# A Workshop on a Strand-and-Helix Site: Mutations at One Predicted Interface

Trp106 is the residue to look for first. This large, flat aromatic side chain sits on a helix of the target, a polyketide cyclase / dehydrase and lipid transport family protein from Stackebrandtia (the sequence may be one domain of it). Along the same helical face lie Arg94, Arg98, Val102, Leu105, Lys109 and Glu113. Beside them runs a target strand, Leu4 to Tyr11, with Met1 and His13 in the flanking loops.

Target sequence: MTQLDLILETYVHATSESVAGAVSEPGFARELWPLWSVVVSEDRGPLGVRWLLDDARYSGSTEVWVEAVASDACVLHTFVRVDRRGGSVSAWRRRRVRDRMVKTLWRFKDDVEGRVAHSGG

The binder is a 63-residue minibinder.

Starting design: MSLEEIVRRFKASFREKVKREGYPDDSPISIEIVAVPDGYDITAEAIDSDGNSVSATLHVVVQ

Predicted starting complex, target first:
């Protein structure tokens, strides 16, 4: 069983194309997981992105999956499955990772939705 | 029943709780799965823009 296993769901009032483009931008993964240097393992285009984490301290994967739920709305699914090498991931570390992701994805949602509003005008 | 299905059902039940508490329909939800000696603890949480939160935990026994 994975030591750190998180699932976040973020509703974004924008097209899946807009969301998929935004998650592919430089810096997206760094803002979401600043403690890790993740590397793209699979660019799934409109479906999302998968990353790998493999360094001296941690191993695992992260992913975003874009699920279209309407013509102008989607759910961004974010997954983290990470183990600490030679130990465990503390409750404090799990909370810190989760809290950073929540803040970052809320800001991501606002930013993407703001782009749509501006282009409509 | 698989863990994936248990998580899916728990998530649906949690979204009803979130709605009853007056949170917006599009409130972000987080789910954490923690291995425990006899199975898993699954914790769901929703946070509004004011920093208020609602949470629930489901304990799953695995034989």
């Amino acid at each position: 069983m994975t030591q750190l296993d998180l699932i976040l769901e973020t509703y974004v009032h924008a097209t899946s194309e807009s969301v998929a483009g935004a998650v592919s931008e430089p810096g997206f993964a760094r803002e979401l997981w600043p403690l890790w240097s993740v590397v793209v393992s699979e660019d799934r285009g409109p479906l999302g992105v998968r990353w790998l984490l493999d360094d001296a301290r941690y191993s695992g994967s992260t992913e975003v999956w874009v699920e279209a739920v309407a013509s102008d709305a989607c759910v961004l699914h974010t997954f983290v499955r990470v183990d600490r090498r030679g130990g465990s991931v503390s409750a404090w570390r799990r909370r810190r990772v989760r809290d950073r992701m929540v803040k970052t994805l809320w800001r991501f949602k606002d930013d993407v939705e703001g782009r749509v509003a501006h282009s409509g005008g | 029943m698989s863990l994936e299905e248990i998580v899916r059902r728990f998530k649906a039940s949690f979204r009803e709780k979130v709605k009853r508490e007056g949170y917006p329909d599009d409130s972000p939800i987080s789910i954490e799965i923690v291995a425990v000696p006899d199975g898993y603890d699954i914790t769901a949480e929703a946070i509004d823009s004011d920093g208020n939160s609602v949470s629930a935990t489901l304990h799953v026994v695995v034989q």

In the starting model, the binder's strand 1 lines up with the target strand: binder Ile29, Ile31 and Ile33 make backbone hydrogen bonds with target Glu9, Ile7 and Asp5. Around that core, binder Lys11 and Arg15 form salt bridges with target Glu9, binder Asp26 with Lys109, binder Glu32 with Arg94, and binder Glu45 with Arg95 and Arg98. Binder Pro28 and Ser49 both touch Trp106, while binder Ala35 and Tyr40 touch Met1.

The binding labels come from scoring the interfaces of predicted structures, so structures and outcomes alike are computed, not measured. Each step compares a variant with the working design, the best one so far. Mutations are carried forward only if the variant is predicted to bind better. Try guessing each answer before reading it.

## S30V + S49A

Q: Ser30 lies in the binder's strand 1 and Ser49 in a loop. What happens when they become valine and alanine?

A: The pair is predicted to bind better, and both mutations join the working design. Ser30 touches target Leu8 and Arg98; Val30 keeps those neighbors and adds Val102. Ala49 still rests against Trp106, as Ser49 does. A likely reason is that less polar side chains suit these greasy neighbors, though the step cannot say which mutation matters more.

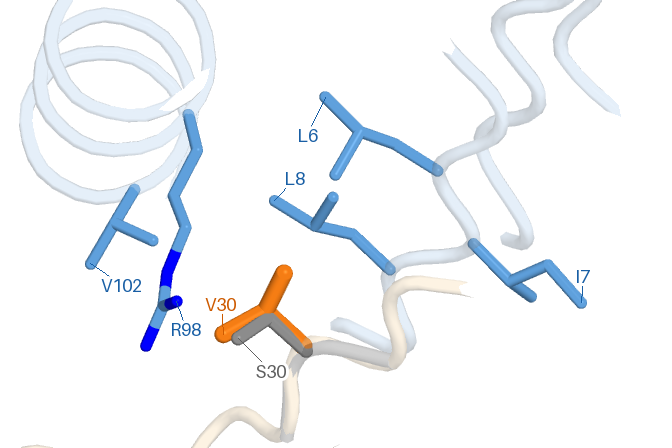
Close-up of S30V, with the old side chain gray, the new one orange and target residues Leu8, Arg98 and Val102 among those in blue. These views use one predicted model apiece and draw its polar contacts as dashes; a bond that most other predictions lack is treated as absent in the text.

## R15M + S27I + D48E

Q: Arg15 is on the binder's helix 1, Ser27 in a loop and Asp48 at the end of strand 2. How does the trio of methionine, isoleucine and glutamate fare?

A: This step is computed to be favorable, and all three mutations are carried forward. On paper there is a loss: Arg15 has a salt bridge with target Glu9, and Met15 has no steady contact. Residue 27 makes only slight contact, shifting from target Tyr11 to Glu9, and residue 48 stays at the fringe of Trp106. Binder Ile47 gains a backbone hydrogen bond to Trp106, which may contribute, but the contacts do not really explain the gain.

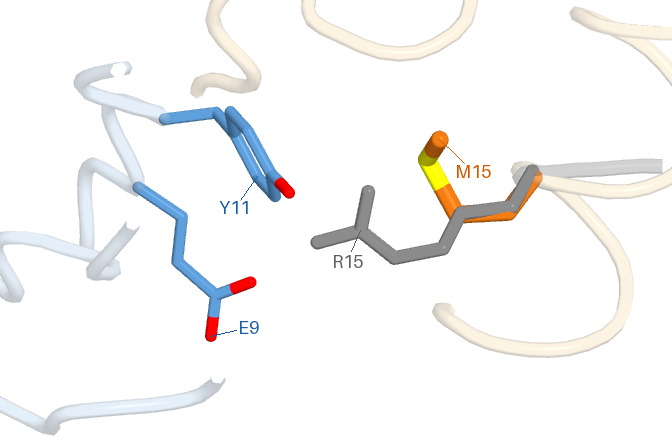
Close-up of R15M, with target residues Glu9 and Tyr11.

## E32K

Q: Glu32 sits in the middle of the binder's strand 1. What does reversing its charge to lysine do?

A: It is expected to hurt, and by a large margin, so Glu32 stays. In the working design, Glu32 touches target Leu6 and Arg94 and forms a salt bridge with Arg94. With Lys32, the model gives no reliable placement at the site. The probable cause is charge: lysine puts a positive group where a negative one had been attracting an arginine.

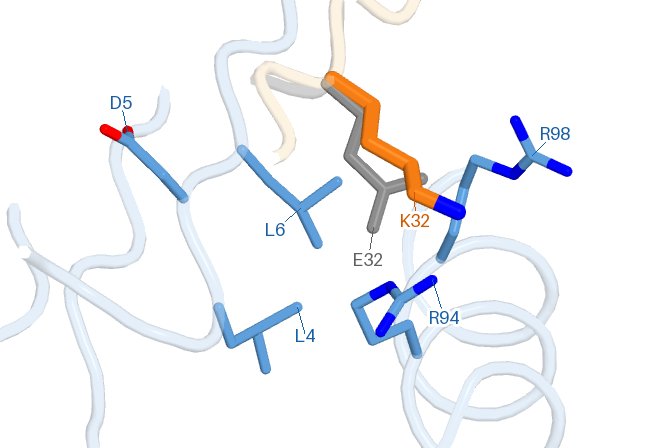
Close-up of E32K, laid onto the earlier design's pose, with target residues Leu6, Arg94 and Arg98 among those drawn.

## K11E + V34I + E45D

Q: Lys11 is on helix 1, Val34 on strand 1 and Glu45 on strand 2 of the binder. Can glutamate, isoleucine and aspartate replace them?

A: Together they are predicted to bind much worse, and none is kept. Lys11 touches target Glu9 and forms a salt bridge with it; Glu11 instead brings a second negative charge close by. Ile34 loses a slight contact with Arg94, while Asp45 keeps the salt bridge with Arg98. The clash of like charges at Glu9 is the likeliest problem, but the step does not isolate it.

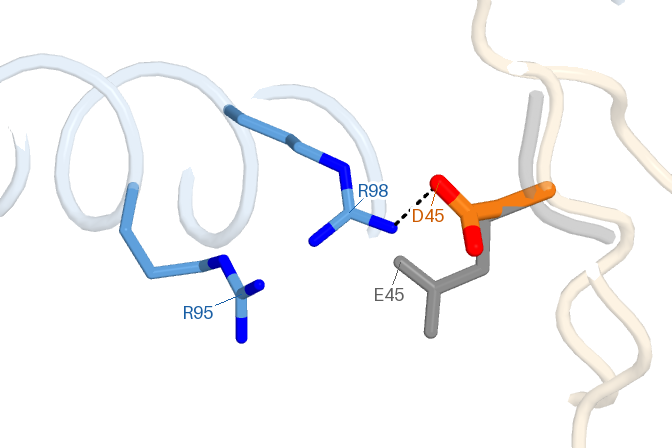
Close-up of E45D, with target residues Arg95 and Arg98.

## K11Y + D26F

Q: Two charged binder residues, Lys11 on helix 1 and Asp26 in a loop, become aromatic. Does the added ring surface pay?

A: The pair is computed to be strongly unfavorable, so the working design is unchanged. The binder's new Tyr11 still touches target Glu9, and Phe26 still touches target Tyr11, but the salt bridges to Glu9 and Lys109 both vanish. So does the backbone hydrogen bond from binder Ile47 to Trp106. Aromatic rings cannot replace the lost charges, which may be why contact alone is not enough here.

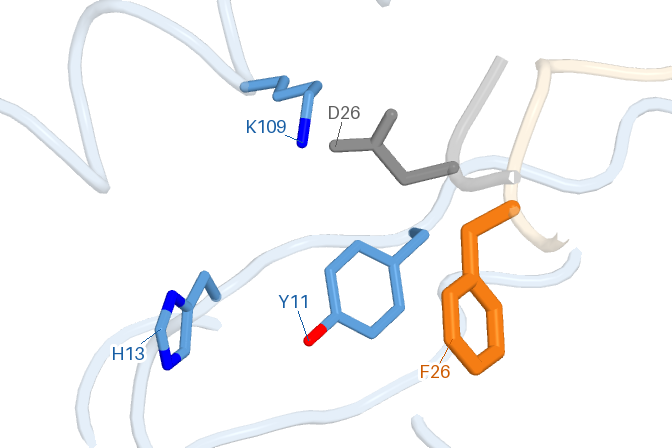
Close-up of D26F, with target residues Tyr11, His13 and Lys109.

## K11A + I31P

Q: Lys11 on helix 1 is cut back to alanine, and Ile31 in strand 1 becomes proline. What follows?

A: A large loss is predicted, and neither mutation is carried forward. Before the change, Lys11 pairs with target Glu9, and Ile31 shares a backbone hydrogen bond with target Ile7. Afterwards the model no longer places the binder reliably. Proline generally fits poorly in a paired strand and alanine has no charge to offer Glu9, so either mutation could be responsible.

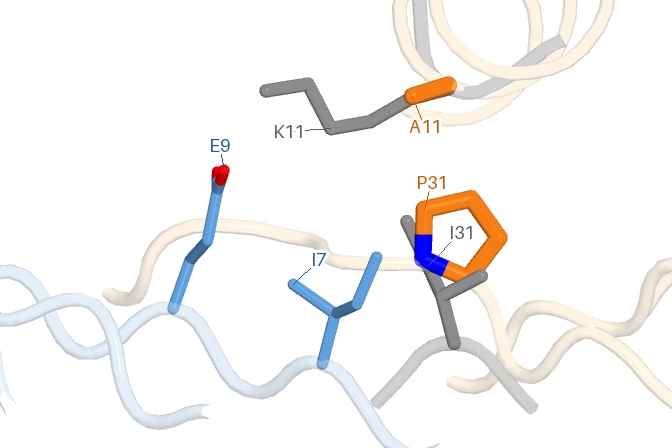
Close-up of I31P and K11A, laid onto the earlier design's pose, with target residues Ile7 and Glu9.

## I27L + V30Y + I31V

Q: Three neighboring binder positions change: Ile27 in the loop, then Val30 and Ile31 in strand 1. Do leucine, tyrosine and valine shift the balance?

A: Hardly: the variant is predicted to bind about as well as the working design, which stays as it was. Tyr30 touches target Leu6 and Arg98, where Val30 touches Leu8 and Arg98. Val31 keeps the backbone hydrogen bond with Ile7, and Leu27 remains a marginal contact. Elsewhere, binder Asp26 loses its salt bridge with Lys109, and contact with Met1 passes from binder Ala35 to Ile33. Gains and losses may simply offset each other.

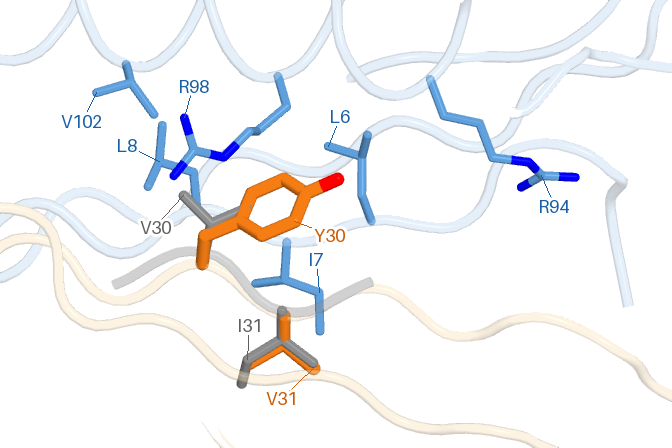
Close-up of V30Y and I31V, with target residues Leu6, Leu8 and Arg98 among those drawn.

## E45R + I47L + A49L

Q: Glu45 and Ile47 share strand 2 of the binder, and Ala49 follows in the loop. What do arginine and two leucines do there?

A: The trio is expected to hurt badly, and it is set aside. Glu45 has a salt bridge with target Arg98; Arg45 puts like charge beside it. Leu47 still touches Val102 but loses the backbone hydrogen bond to Trp106, and Leu49 still touches Trp106. Binder Glu32 picks up a salt bridge with Arg98, evidently without rescuing the design. Charge repulsion is a plausible cause, though three mutations are mixed here.

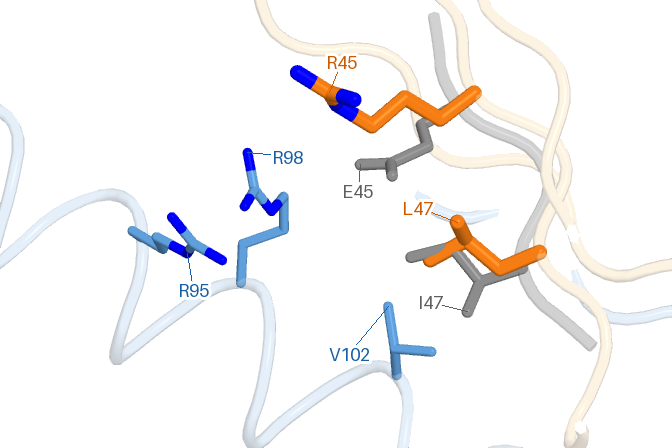
Close-up of I47L and E45R, with target residues Arg95, Arg98 and Val102.

## E32Q

Q: Glutamine is nearly the same size as glutamate but carries no charge. What does it do at position 32 of strand 1?

A: This single mutation is predicted to bind much worse, and Glu32 stays. Gln32 still touches target Leu6 and Arg94, just as Glu32 does; the salt bridge with Arg94 is what disappears. Since size barely changes, the negative charge itself is probably what counts.

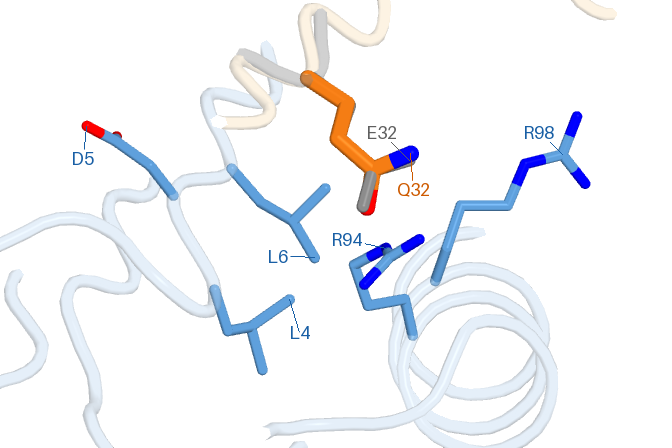
Close-up of E32Q, with target residues Leu6, Arg94 and Arg98 among those drawn.

## I33Y

Q: Ile33, further along strand 1, becomes the larger tyrosine. Does more side chain mean a better fit?

A: No, the mutation is computed to be unfavorable, and Ile33 is retained. Tyr33 keeps the backbone hydrogen bond with target Asp5 and touches Met1 and Ile7 as well as Asp5, though binder Ala35 loses its contact with Met1. The contact list looks richer, so it does not explain the result; the ring's bulk may be a poor fit.

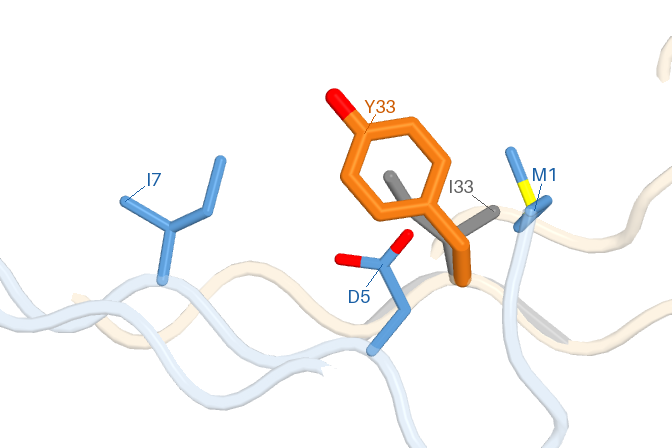
Close-up of I33Y, with target residues Met1, Asp5 and Ile7.

## D26P + I29V

Q: Asp26 in the loop becomes proline, and Ile29 in strand 1 becomes valine. How does the interface respond?

A: It is predicted to bind much worse, so both original residues remain. Pro26 still touches target Tyr11 but loses the salt bridge with Lys109, even as it removes a negative charge close to Glu113. Val29 keeps the backbone hydrogen bond with Glu9. The missing charge at position 26 is the clearest change, although the two mutations are not separated.

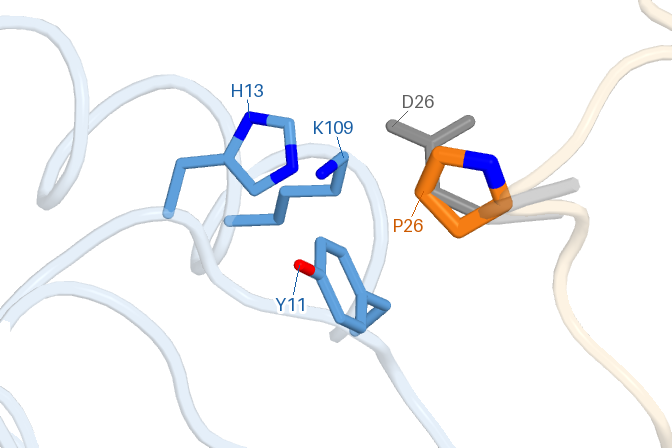
Close-up of D26P, with target residues Tyr11, His13 and Lys109.

## H59R

Q: His59 lies on the binder's strand 3. Does an arginine there matter?

A: Essentially not: predicted binding is about unchanged, and His59 stays. Neither residue has a steady contact with the target, which fits the flat result. Binder Ala35 does lose its contact with Met1, with no clear effect.

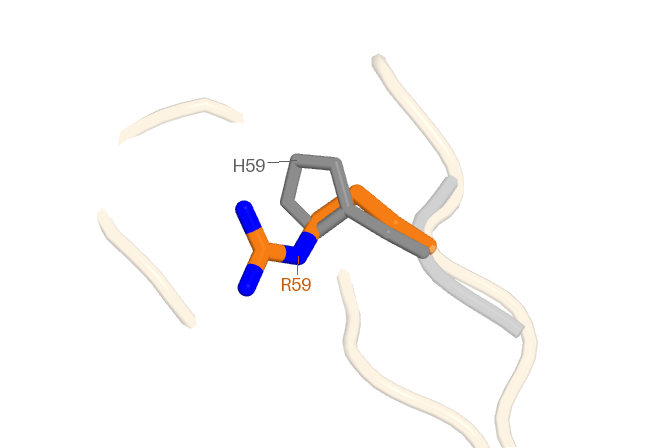
Close-up of H59R, with no target residue close enough to be drawn.

## P28W + E45Q + A49D

Q: Pro28 starts strand 1, Glu45 is in strand 2 and Ala49 in the loop after it. What do tryptophan, glutamine and aspartate bring?

A: Together they are expected to hurt, and none is adopted. Trp28 reaches far more of the target than Pro28, touching Leu8, Glu9, Thr10, Leu105 and Trp106. Gln45 has a hydrogen bond to Arg98 in place of a salt bridge, and Asp49 still touches Trp106. Binder Ile47 loses both Val102 and its backbone hydrogen bond to Trp106. The weaker charge pairing may matter, but the step cannot assign blame.

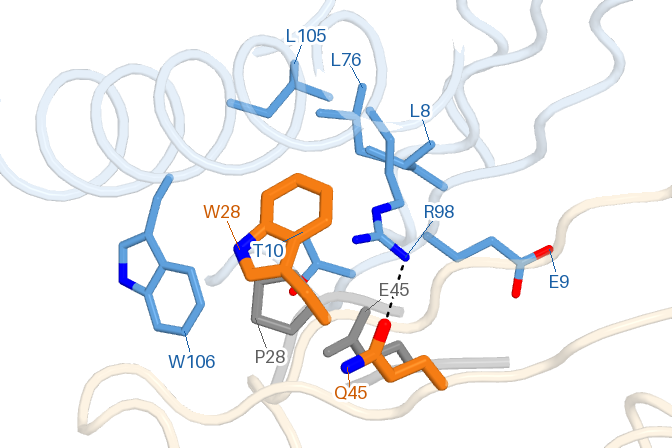
Close-up of P28W and E45Q, with target residues Thr10, Arg98, Leu105 and Trp106 among those drawn.

## E45R

Q: Here arginine replaces Glu45 on strand 2 with no other mutation. What is its own effect?

A: It is computed to be highly unfavorable, and Glu45 is kept. Arg45 touches target Arg98 but sets positive against positive where a salt bridge had been. Binder Glu32 gains a salt bridge with Arg98, and binder Tyr40 loses Met1. Repulsion between like charges is the simplest explanation.

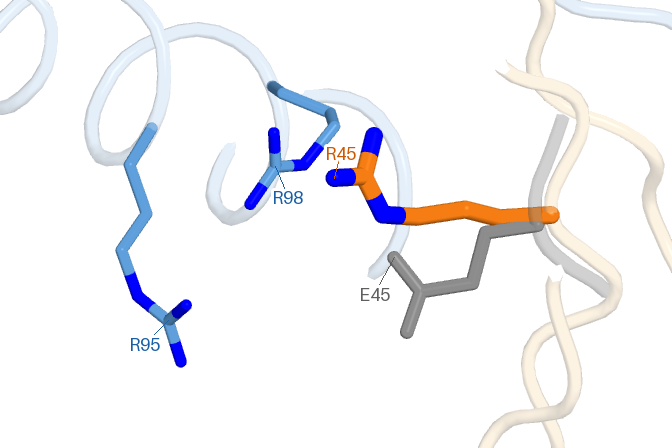
Close-up of E45R, with target residues Arg95 and Arg98.

## Y40D + I47T

Q: Tyr40 and Ile47 both sit on strand 2 of the binder. Can smaller, more polar aspartate and threonine stand in?

A: The pair is predicted to bind much worse, and the working design holds. Tyr40 touches target Met1; Ile47 touches Val102 and has a backbone hydrogen bond to Trp106. With both replaced, the model finds no dependable arrangement. Losing nonpolar surface beside Met1 and Val102 is a reasonable suspect, with the two shares unknown.

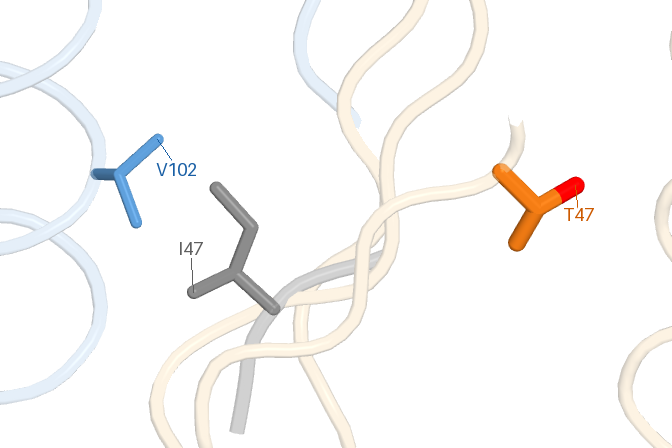
Close-up of I47T, laid onto the earlier design's pose, with target residue Val102.

## P28I

Q: Pro28, at the start of strand 1, becomes isoleucine on its own. What changes?

A: The mutation is expected to help, and Ile28 enters the working design. Pro28 touches only target Trp106, whereas Ile28 touches Thr10, Leu105 and Trp106. There are costs: binder Val30 loses Arg98, and Ile47 loses its backbone hydrogen bond to Trp106. Binder Asp26 shifts its contact from Tyr11 to Lys109. The wider nonpolar contact probably outweighs the losses.

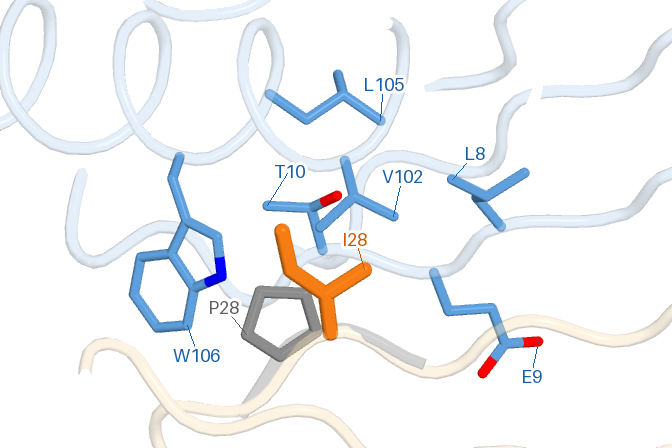
Close-up of P28I, with target residues Thr10, Leu105 and Trp106 among those drawn.

## I28E

Q: What if position 28 carries a charged glutamate instead of the new isoleucine?

A: The swap is predicted to bind worse, so Ile28 stays. Glu28 gains a hydrogen bond to target Thr10 and touches Val102, Thr10 and Trp106, but it gives up Leu105. Placing a charge among largely nonpolar neighbors is the likely drawback.

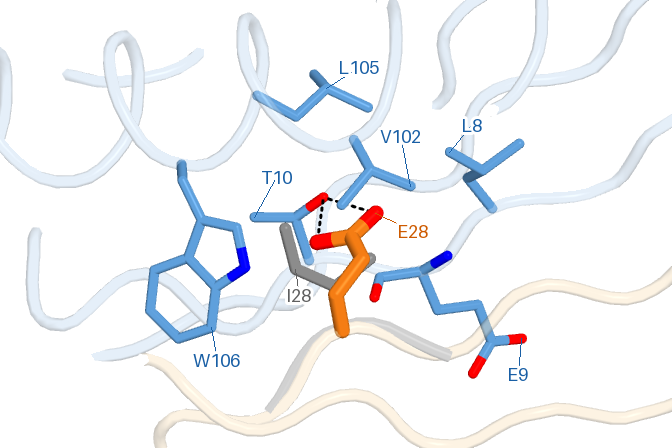
Close-up of I28E, with target residues Thr10, Val102, Leu105 and Trp106 among those drawn.

## D26N + Y40E

Q: Asp26 in the loop loses its charge as asparagine, and Tyr40 on strand 2 gains one as glutamate. Where does that leave the interface?

A: In a worse place, by prediction, and neither mutation is kept. Asp26 has a salt bridge with target Lys109 and a hydrogen bond to His13; Asn26 has only a faint contact with Trp106. Glu40 likewise has just a trace of Tyr40's contact with Met1. Binder Tyr23 and Asp25 newly touch target Tyr11, without making up the difference. Lost charge pairing at Lys109 may be part of the cause.

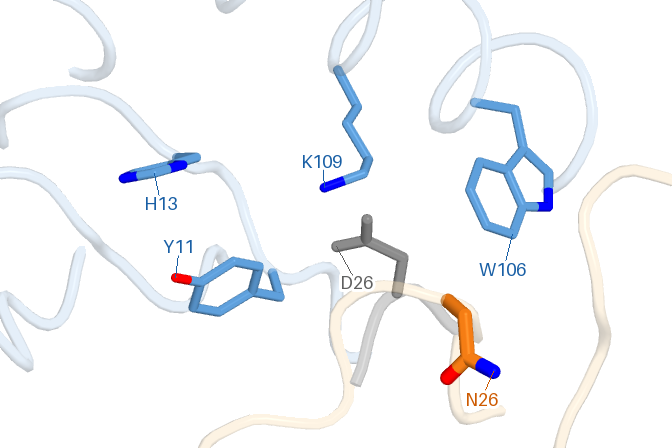
Close-up of D26N, with target residues Tyr11, His13, Trp106 and Lys109.

## The Best Design and What This Target Wants

The best design is the working design that gained P28I. It also carries S30V, S49A, R15M, S27I and D48E, and is predicted to bind far better than the starting design.

Best design: MSLEEIVRRFKASFMEKVKREGYPDDIIIVIEIVAVPDGYDITAEAIEADGNSVSATLHVVVQ

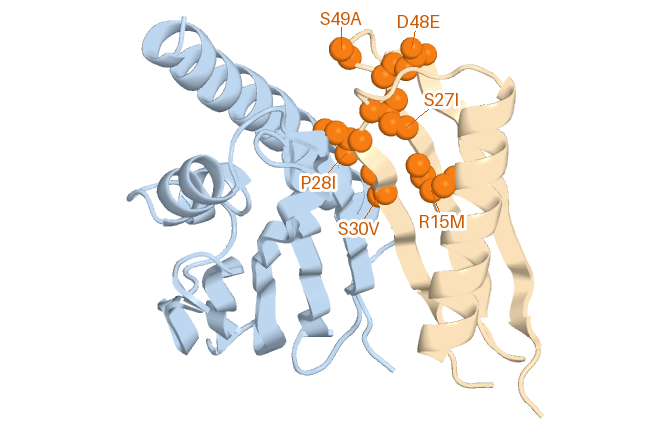
The whole final complex, with the target pale blue, the binder pale orange and the side chains that differ from the start as orange spheres.

The predictions favor a binder that pairs a strand with target residues Asp5 to Glu9 and places negative charge against the helix arginines. The firmest lesson is at binder position 32: glutamate facing Arg94 is favored, and both lysine and neutral glutamine, each tested alone, are much worse. Position 45 also favors a negative residue near Arg98, since arginine alone is strongly unfavorable. Aspartate keeps that salt bridge, but was tried only in a losing combination.

Position 28 favors a medium-sized nonpolar side chain against Thr10, Leu105 and Trp106: isoleucine is predicted to beat both proline and glutamate. Tryptophan remains unresolved because it came with other mutations. At position 33, isoleucine is favored over tyrosine.

Other lessons are more tentative. Lys11 opposite Glu9 and Asp26 opposite Lys109 look worth keeping, as every set that replaces either is unfavorable, but neither was changed alone. The same caution covers Tyr40 near Met1 and Ile47 near Val102. Valine at 30 and alanine at 49 arrive together in a favorable step. Position 59, away from the interface, appears tolerant of arginine.

What to avoid, then, is positive charge beside Arg94 or Arg98, and charge in the nonpolar patch around Leu105 and Trp106. Proline within the paired strand is also a risk, though it was tested only alongside another mutation. Nor should extra contact be trusted by itself: Tyr33 touches more of the target than Ile33, yet is predicted to bind worse.